Scientist: What is the target?

Colleague: A PTS EIIB type-1 domain-containing protein from Globicatella, possibly just one domain of it. The site is a face of strands with neighbouring loops and the edge of a helix. All the structures and binding outcomes we discuss are computed, not measured.

Scientist: Here is the target sequence: MSSKEIAAEIISAVGKTNIKEVTHCATRIRFNVENKKIIAKSNIEALDVVKGTLILNNQFQVFIELSEIQSIYDAILEIVQ

And here is the starting design, an 86-residue minibinder: MREVAERLRAILERRGLRVSGVEYDSPRAVTLLVPASEDPEPVIDAVAMYFYRVLKLTRVRFEADELELTAGNKVIRIRWEGENLQ

Each step mutates the best design so far. We begin with P42A, in the binder's second helix, where the proline has no steady target contact. Is the variant predicted to bind more or less avidly?

Colleague: More avidly, so P42A is kept. Alanine makes no contact either, but binder D45 gains a salt bridge to target R30, and binder Y52 a hydrogen bond to the backbone of target T27. Removing proline may let the helix settle better.

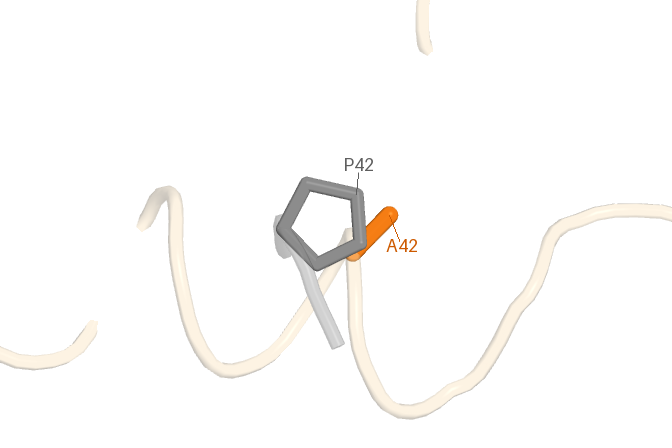
P42A, with no target residue near enough to draw; close-ups show old side chains gray, new ones orange and target residues blue. Each close-up shows one of several predicted models, with close polar atoms joined by dashes; the text goes by what most predictions agree on, which may be fewer bonds.

Scientist: Next come M49F, L57N and T58I. Binder M49 rests against target L66, loop residue L57 lies on target K51, and T58 only grazes that lysine. Does the modelled grip weaken or strengthen?

Colleague: It weakens. The phenylalanine reaches target A26, T27 and L66, and the isoleucine meets K51, but the asparagine holds nothing. Losing leucine's contact may outweigh the additions, though no mutation is isolated.

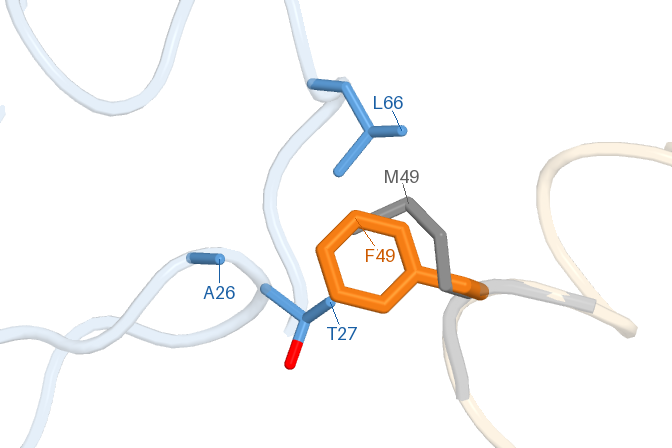
M49F with target A26, T27 and L66.

Scientist: Binder Y52, in the second helix, hydrogen-bonds to the backbone of target T27 and I64 and also touches K51, F63 and L66. Is Y52M a predicted gain of binding?

Colleague: No, it is about neutral and is not kept. Methionine loses the hydrogen bonds but still covers target T27, K51, F63 and L66, suggesting that nonpolar packing is enough here.

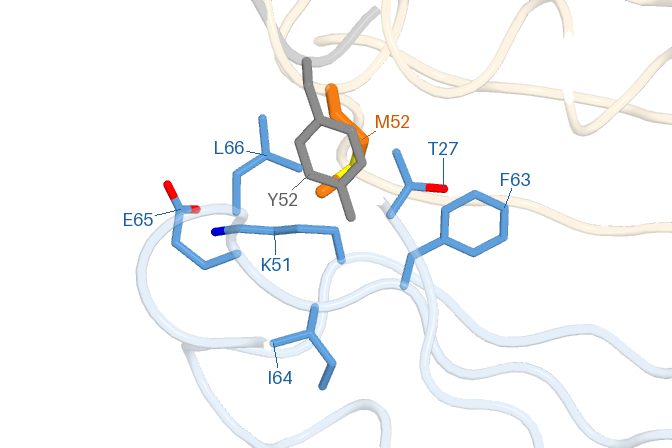
Y52M with target T27, K51, F63, I64, E65 and L66.

Scientist: Now Y52M comes with F62L and E83K. In the binder's third strand, F62 lies on target L54 and L56, while loop residue E83 has no steady contact. Could this weaken the interaction?

Colleague: Unlikely; it is predicted to strengthen it, and all three are kept. The methionine packs as it did alone, the leucine retains target L56, and the lysine stays free. Since Y52M alone is neutral, the gain presumably needs one or both companions.

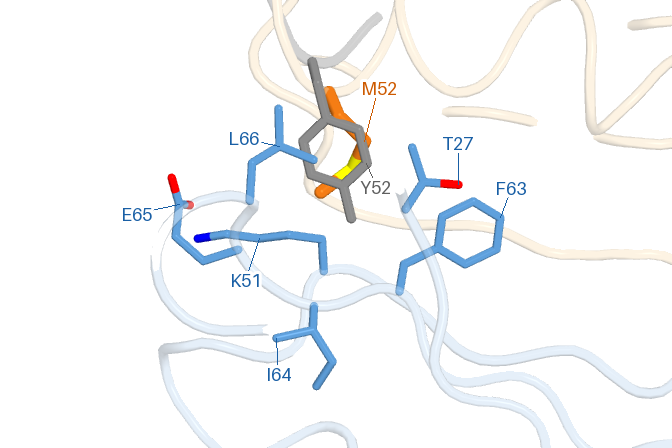
Y52M, here part of a combination, with target T27, K51, F63, I64, E65 and L66.

Scientist: What about D65N in a binder loop and I78V in its fifth strand, neither with a steady target contact? More or less avid?

Colleague: Less avid, by prediction. Both remain off the interface, while contacts shift elsewhere, including loss of the salt bridge from binder D45 to target R30. An effect on the binder's own fold is possible.

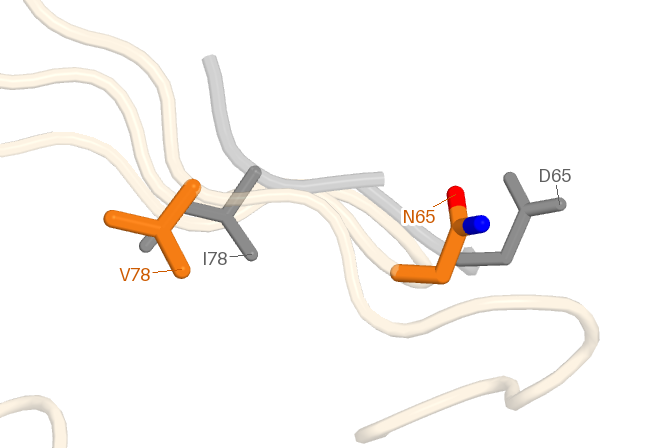
D65N and I78V, with no target residue near enough to draw.

Scientist: E6A, A42E and E66V sit in the binder's first helix, second helix and fourth strand, all without steady contacts. What happens to the modelled grip?

Colleague: It is essentially unchanged, so none is kept. The new residues stay clear of the target too, and binder R53 settles against target L66 without evident benefit.

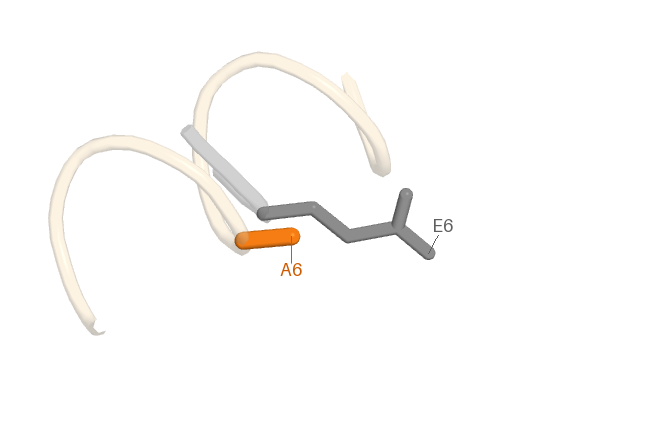
E6A, with no target residue near enough to draw.

Scientist: Take E6A with A46L and M49A. Of these binder residues, only M49 engages the target, at T27 and L66. Does this gain binding?

Colleague: No, predicted binding is neutral, and the set is dropped. The alanine at 49 hardly reaches those residues, and the leucine finds no partner. The methionine's packing may be dispensable.

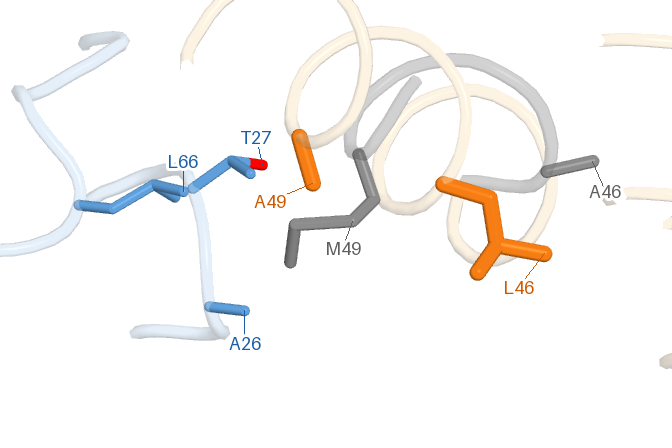
M49A and A46L with target A26, T27 and L66.

Scientist: Next are E41R, I44L and L57D. In the second helix, binder E41 forms salt bridges with target R28 and R30, and I44 skims target R28, L54, L56 and F63. Binder L57 lies on target K51 and F63. Could these weaken the interaction?

Colleague: Yes, greatly, in the prediction. The leucine at 44 packs on target R28 and L54, but the salt bridges from 41 vanish and the aspartate touches nothing steadily. An arginine facing two arginines is probably repelled, and the lost packing at 57 may add to the cost.

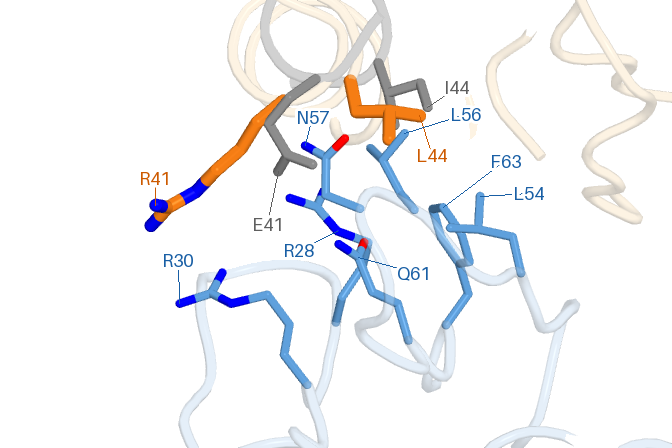
E41R and I44L with target R28, R30, L54, L56, N57, Q61 and F63.

Scientist: Suppose M49A, removing the methionine that rests on target T27 and L66, is paired with D65N, away from the interface. More or less avid?

Colleague: The model says less avid. Alanine again only brushes the target. D65N has now appeared in two losing sets, which casts suspicion on it, although its contacts offer no explanation.

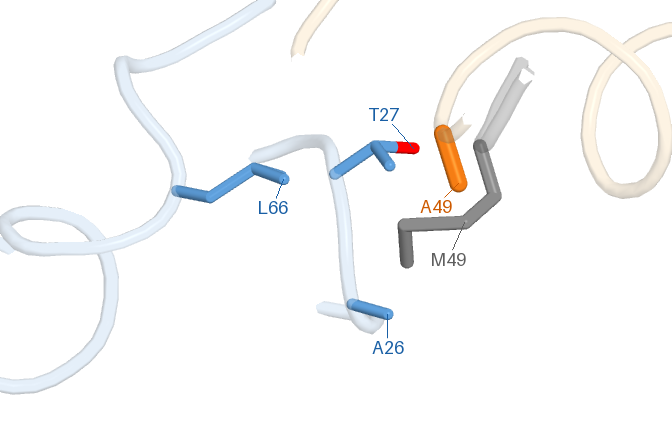
M49A with target A26, T27 and L66.

Scientist: Now E6A joins F51M in the second helix and K56G in the following loop. None of these binder residues has a steady contact. Does the modelled grip weaken or strengthen?

Colleague: It strengthens, and all three are kept. They still make no contact, but binder E41 gains hydrogen bonds to target R28 and N57, and binder I44 packs on R28, while some other contacts lapse. Those gains also appear in an earlier neutral step, so they don't fully explain this.

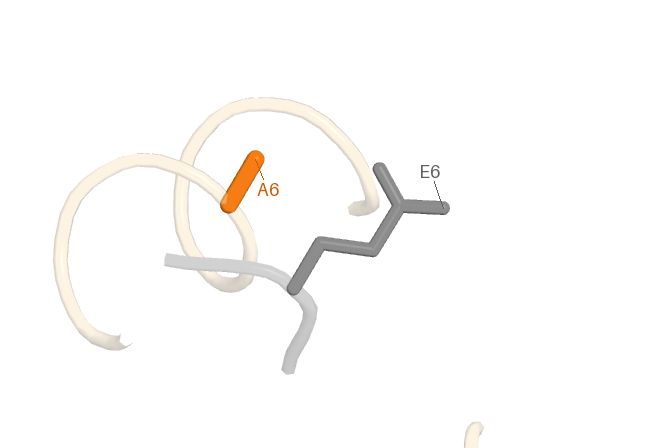
E6A, with no target residue close enough to show.

Scientist: Consider E41P, R53E and V60D. Binder E41 pairs with the target's arginines, R53 rests on target L66, and V60, in the third strand, packs on target K51 and F63 and shares a backbone hydrogen bond with K51. Is this a gain of binding?

Colleague: No, a large predicted loss, with no reliable placement of the binder. New contacts therefore can't be read. Proline removes the acid and may strain the helix, while aspartate puts charge against an aromatic ring; either could be damaging.

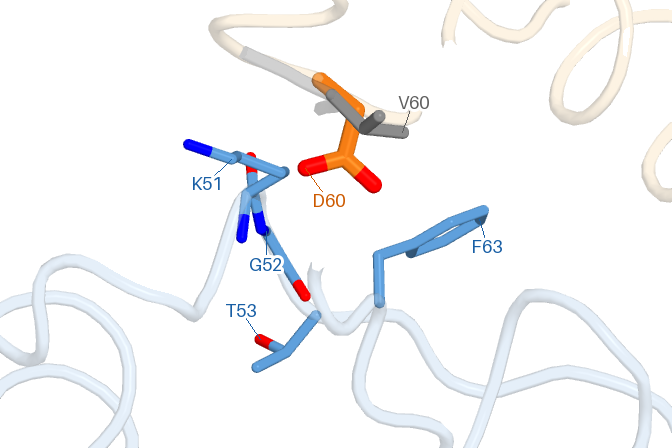
V60D, overlaid on the earlier design's pose, with target K51, G52, T53 and F63.

Scientist: Next are E41I, D45E and M49S, all in the second helix. Besides those salt bridges from E41, binder D45 bonds with target T27 and R28, and M49 packs on T27 and L66. Could this weaken the interaction?

Colleague: Yes, the predicted weakening is severe. The glutamate at 45 keeps its bonds and reaches target C25 and A26, but isoleucine forms no salt bridges and serine scarcely touches the target. The missing charge at 41 is a plausible contributor.

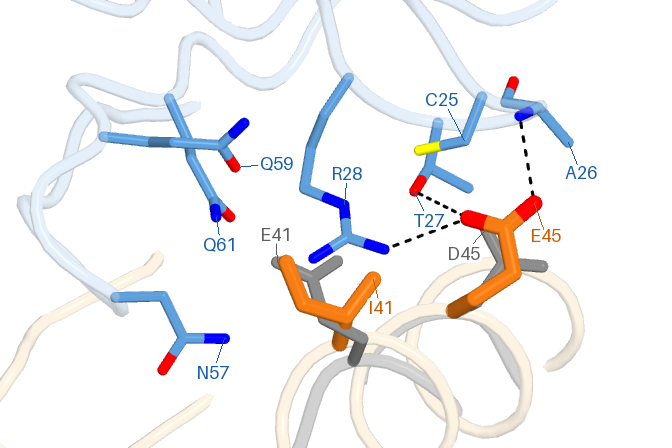
E41I and D45E with target C25, A26, T27, R28, N57, Q59 and Q61.

Scientist: What about E41D, R53N and L85V? Binder E41 also touches target L56, N57 and Q61, R53 leans on target L66, and L85, near the chain's end, grazes target I55 and L56. More or less avid?

Colleague: Far less avid, as modelled. Aspartate keeps both salt bridges but loses target L56 and Q61. The asparagine hardly reaches L66, and the valine loses contact. Several small losses may be adding up.

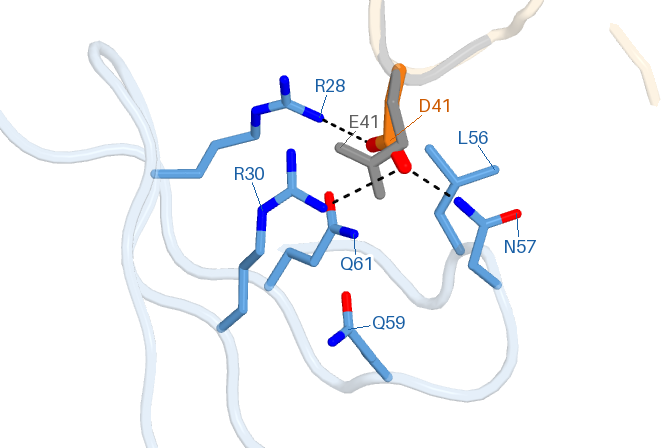
E41D with target R28, R30, L56, N57, Q59 and Q61.

Scientist: And E41D alone, shortening the acid that faces target R28 and R30? Does the modelled grip weaken or strengthen?

Colleague: Neither; it is essentially unchanged, and glutamate stays. Aspartate retains the salt bridges and target L56, losing the hydrogen bonds to target N57 and Q61. Charge seems to matter more than length, so the previous loss likely involves R53N, L85V or both.

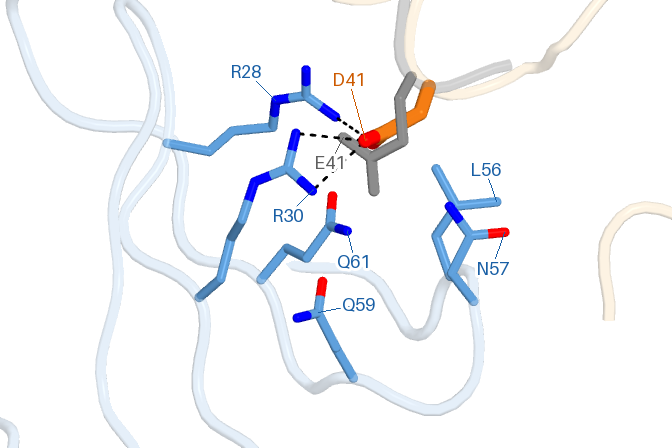
E41D alone, with target R28, R30, L56, N57, Q59 and Q61.

Scientist: Now A42E comes with M49A. Binder A42 has no steady contact, and M49 lies on target T27 and L66. Is this a gain of binding?

Colleague: Yes, a predicted gain, and both are kept. Neither new residue makes firm contact, but binder D45 now packs on target C25 and hydrogen-bonds to the backbone of A26 and T27. The helix may sit closer to that loop. Both mutations have appeared in sets that brought no gain, so context seems to matter.

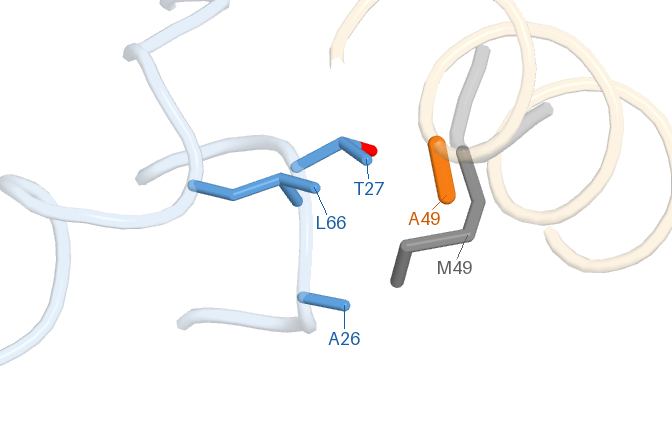
M49A beside target A26, T27 and L66.

Scientist: Could E41I alone, replacing the glutamate paired with target R28 and R30, weaken the interaction?

Colleague: Yes, it is expected to. Isoleucine keeps the backbone hydrogen bond to target R28 and packs on R30, but the salt bridges are gone. Since aspartate is tolerated, the negative charge is probably what counts.

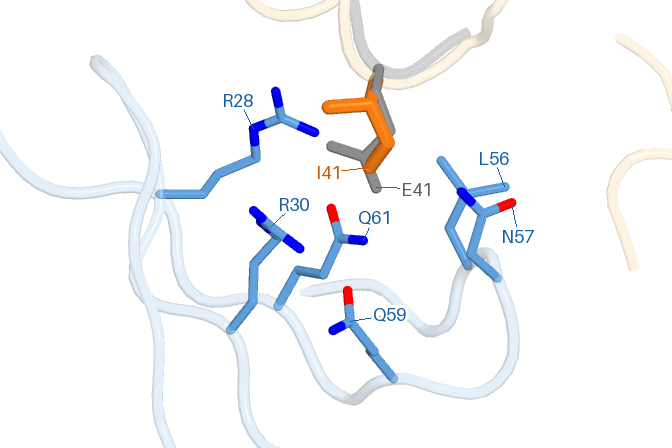
E41I with target R28, R30, L56, N57, Q59 and Q61.

Scientist: Take L57N, R59M and V60A. Binder L57 and V60 pack on target K51, which R59 only brushes, and V60 also meets target F63. More or less avid?

Colleague: Much less avid, in the model. Asparagine hydrogen-bonds to the lysine and methionine packs on it, while alanine keeps F63 and the backbone bond but loses the packing on K51. Binder M52 also slips off target T27, I64 and E65. The leucine and valine may help hold this end in place.

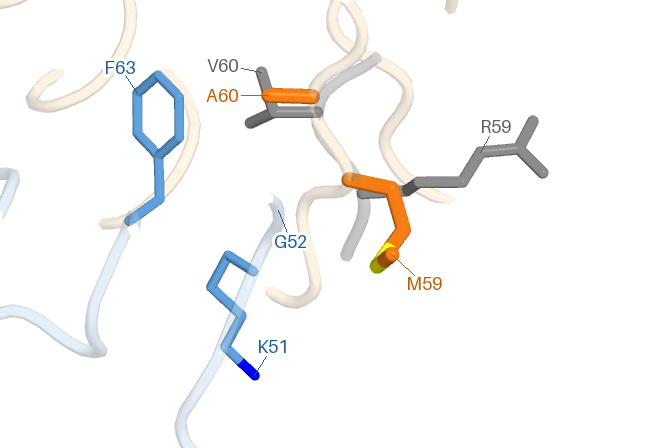
V60A and R59M with target K51, G52 and F63.

Scientist: Then E42A, M52Y and N73R. Binder E42 and loop residue N73 have no steady contacts, while M52 spreads over target T27, F63, I64, E65 and L66. How does the modelled grip respond?

Colleague: It weakens sharply. Tyrosine hydrogen-bonds to the backbone of target I64 but loses F63 and E65, and the other two remain free. Binder I44 and D45 lose some packing too. Tyrosine and methionine were interchangeable earlier, so M52Y can't simply take the blame.

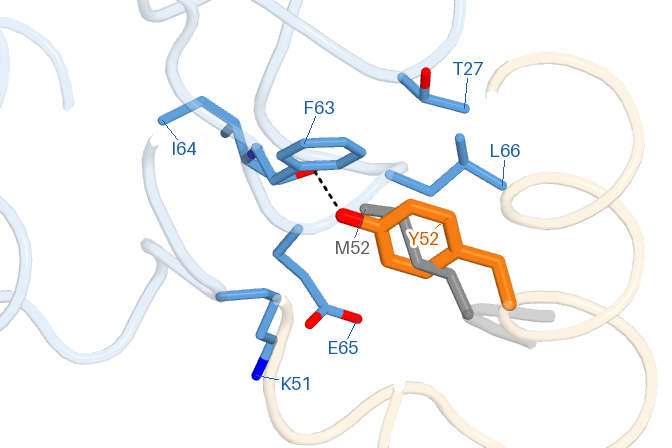
M52Y with target T27, K51, F63, I64, E65 and L66.

Scientist: Which design is best overall?

Colleague: The one from the A42E and M49A step, predicted to bind far better than the start, with a confidently modelled interface. Relative to the start, it carries E6A, P42E, M49A, F51M, Y52M, K56G, F62L and E83K.

Its sequence is: MREVAARLRAILERRGLRVSGVEYDSPRAVTLLVPASEDPEEVIDAVAAYMMRVLGLTRVRLEADELELTAGNKVIRIRWEGKNLQ

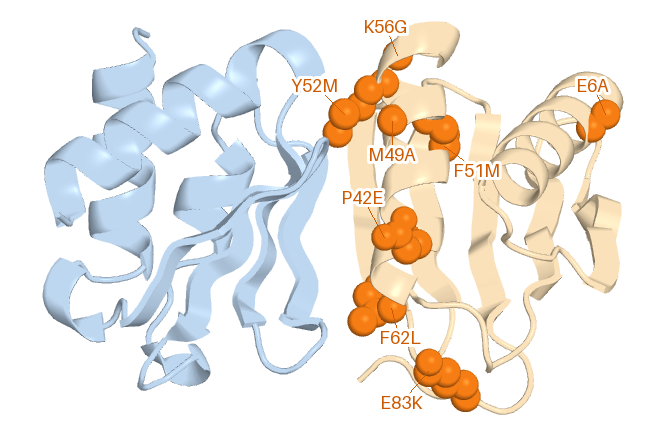
The final complex, with the target pale blue, the binder pale orange and side chains that differ from the start as orange spheres.

Scientist: So what does this target want from a binder?

Colleague: The predictions favor a helix carrying an acid at binder position 41, facing target R28 and R30, and an aspartate at 45, bonding with R28 and the C25 to T27 loop. Nonpolar side chains complete that face: binder P40 on target L56, I44 and A48 on target F63, and M52 between target T27 and L66. Beside the helix, binder L57 and V60 lie on target K51, with V60 also bonding to its backbone. Position 49 can be small, and residues outside the interface can matter, as removing the proline at 42 shows.

The predictions argue against losing or reversing the charge at 41. More tentatively, since these only come in combinations, they disfavor polar residues at 57, a charged or smaller residue at 60, replacing R53, and D65N.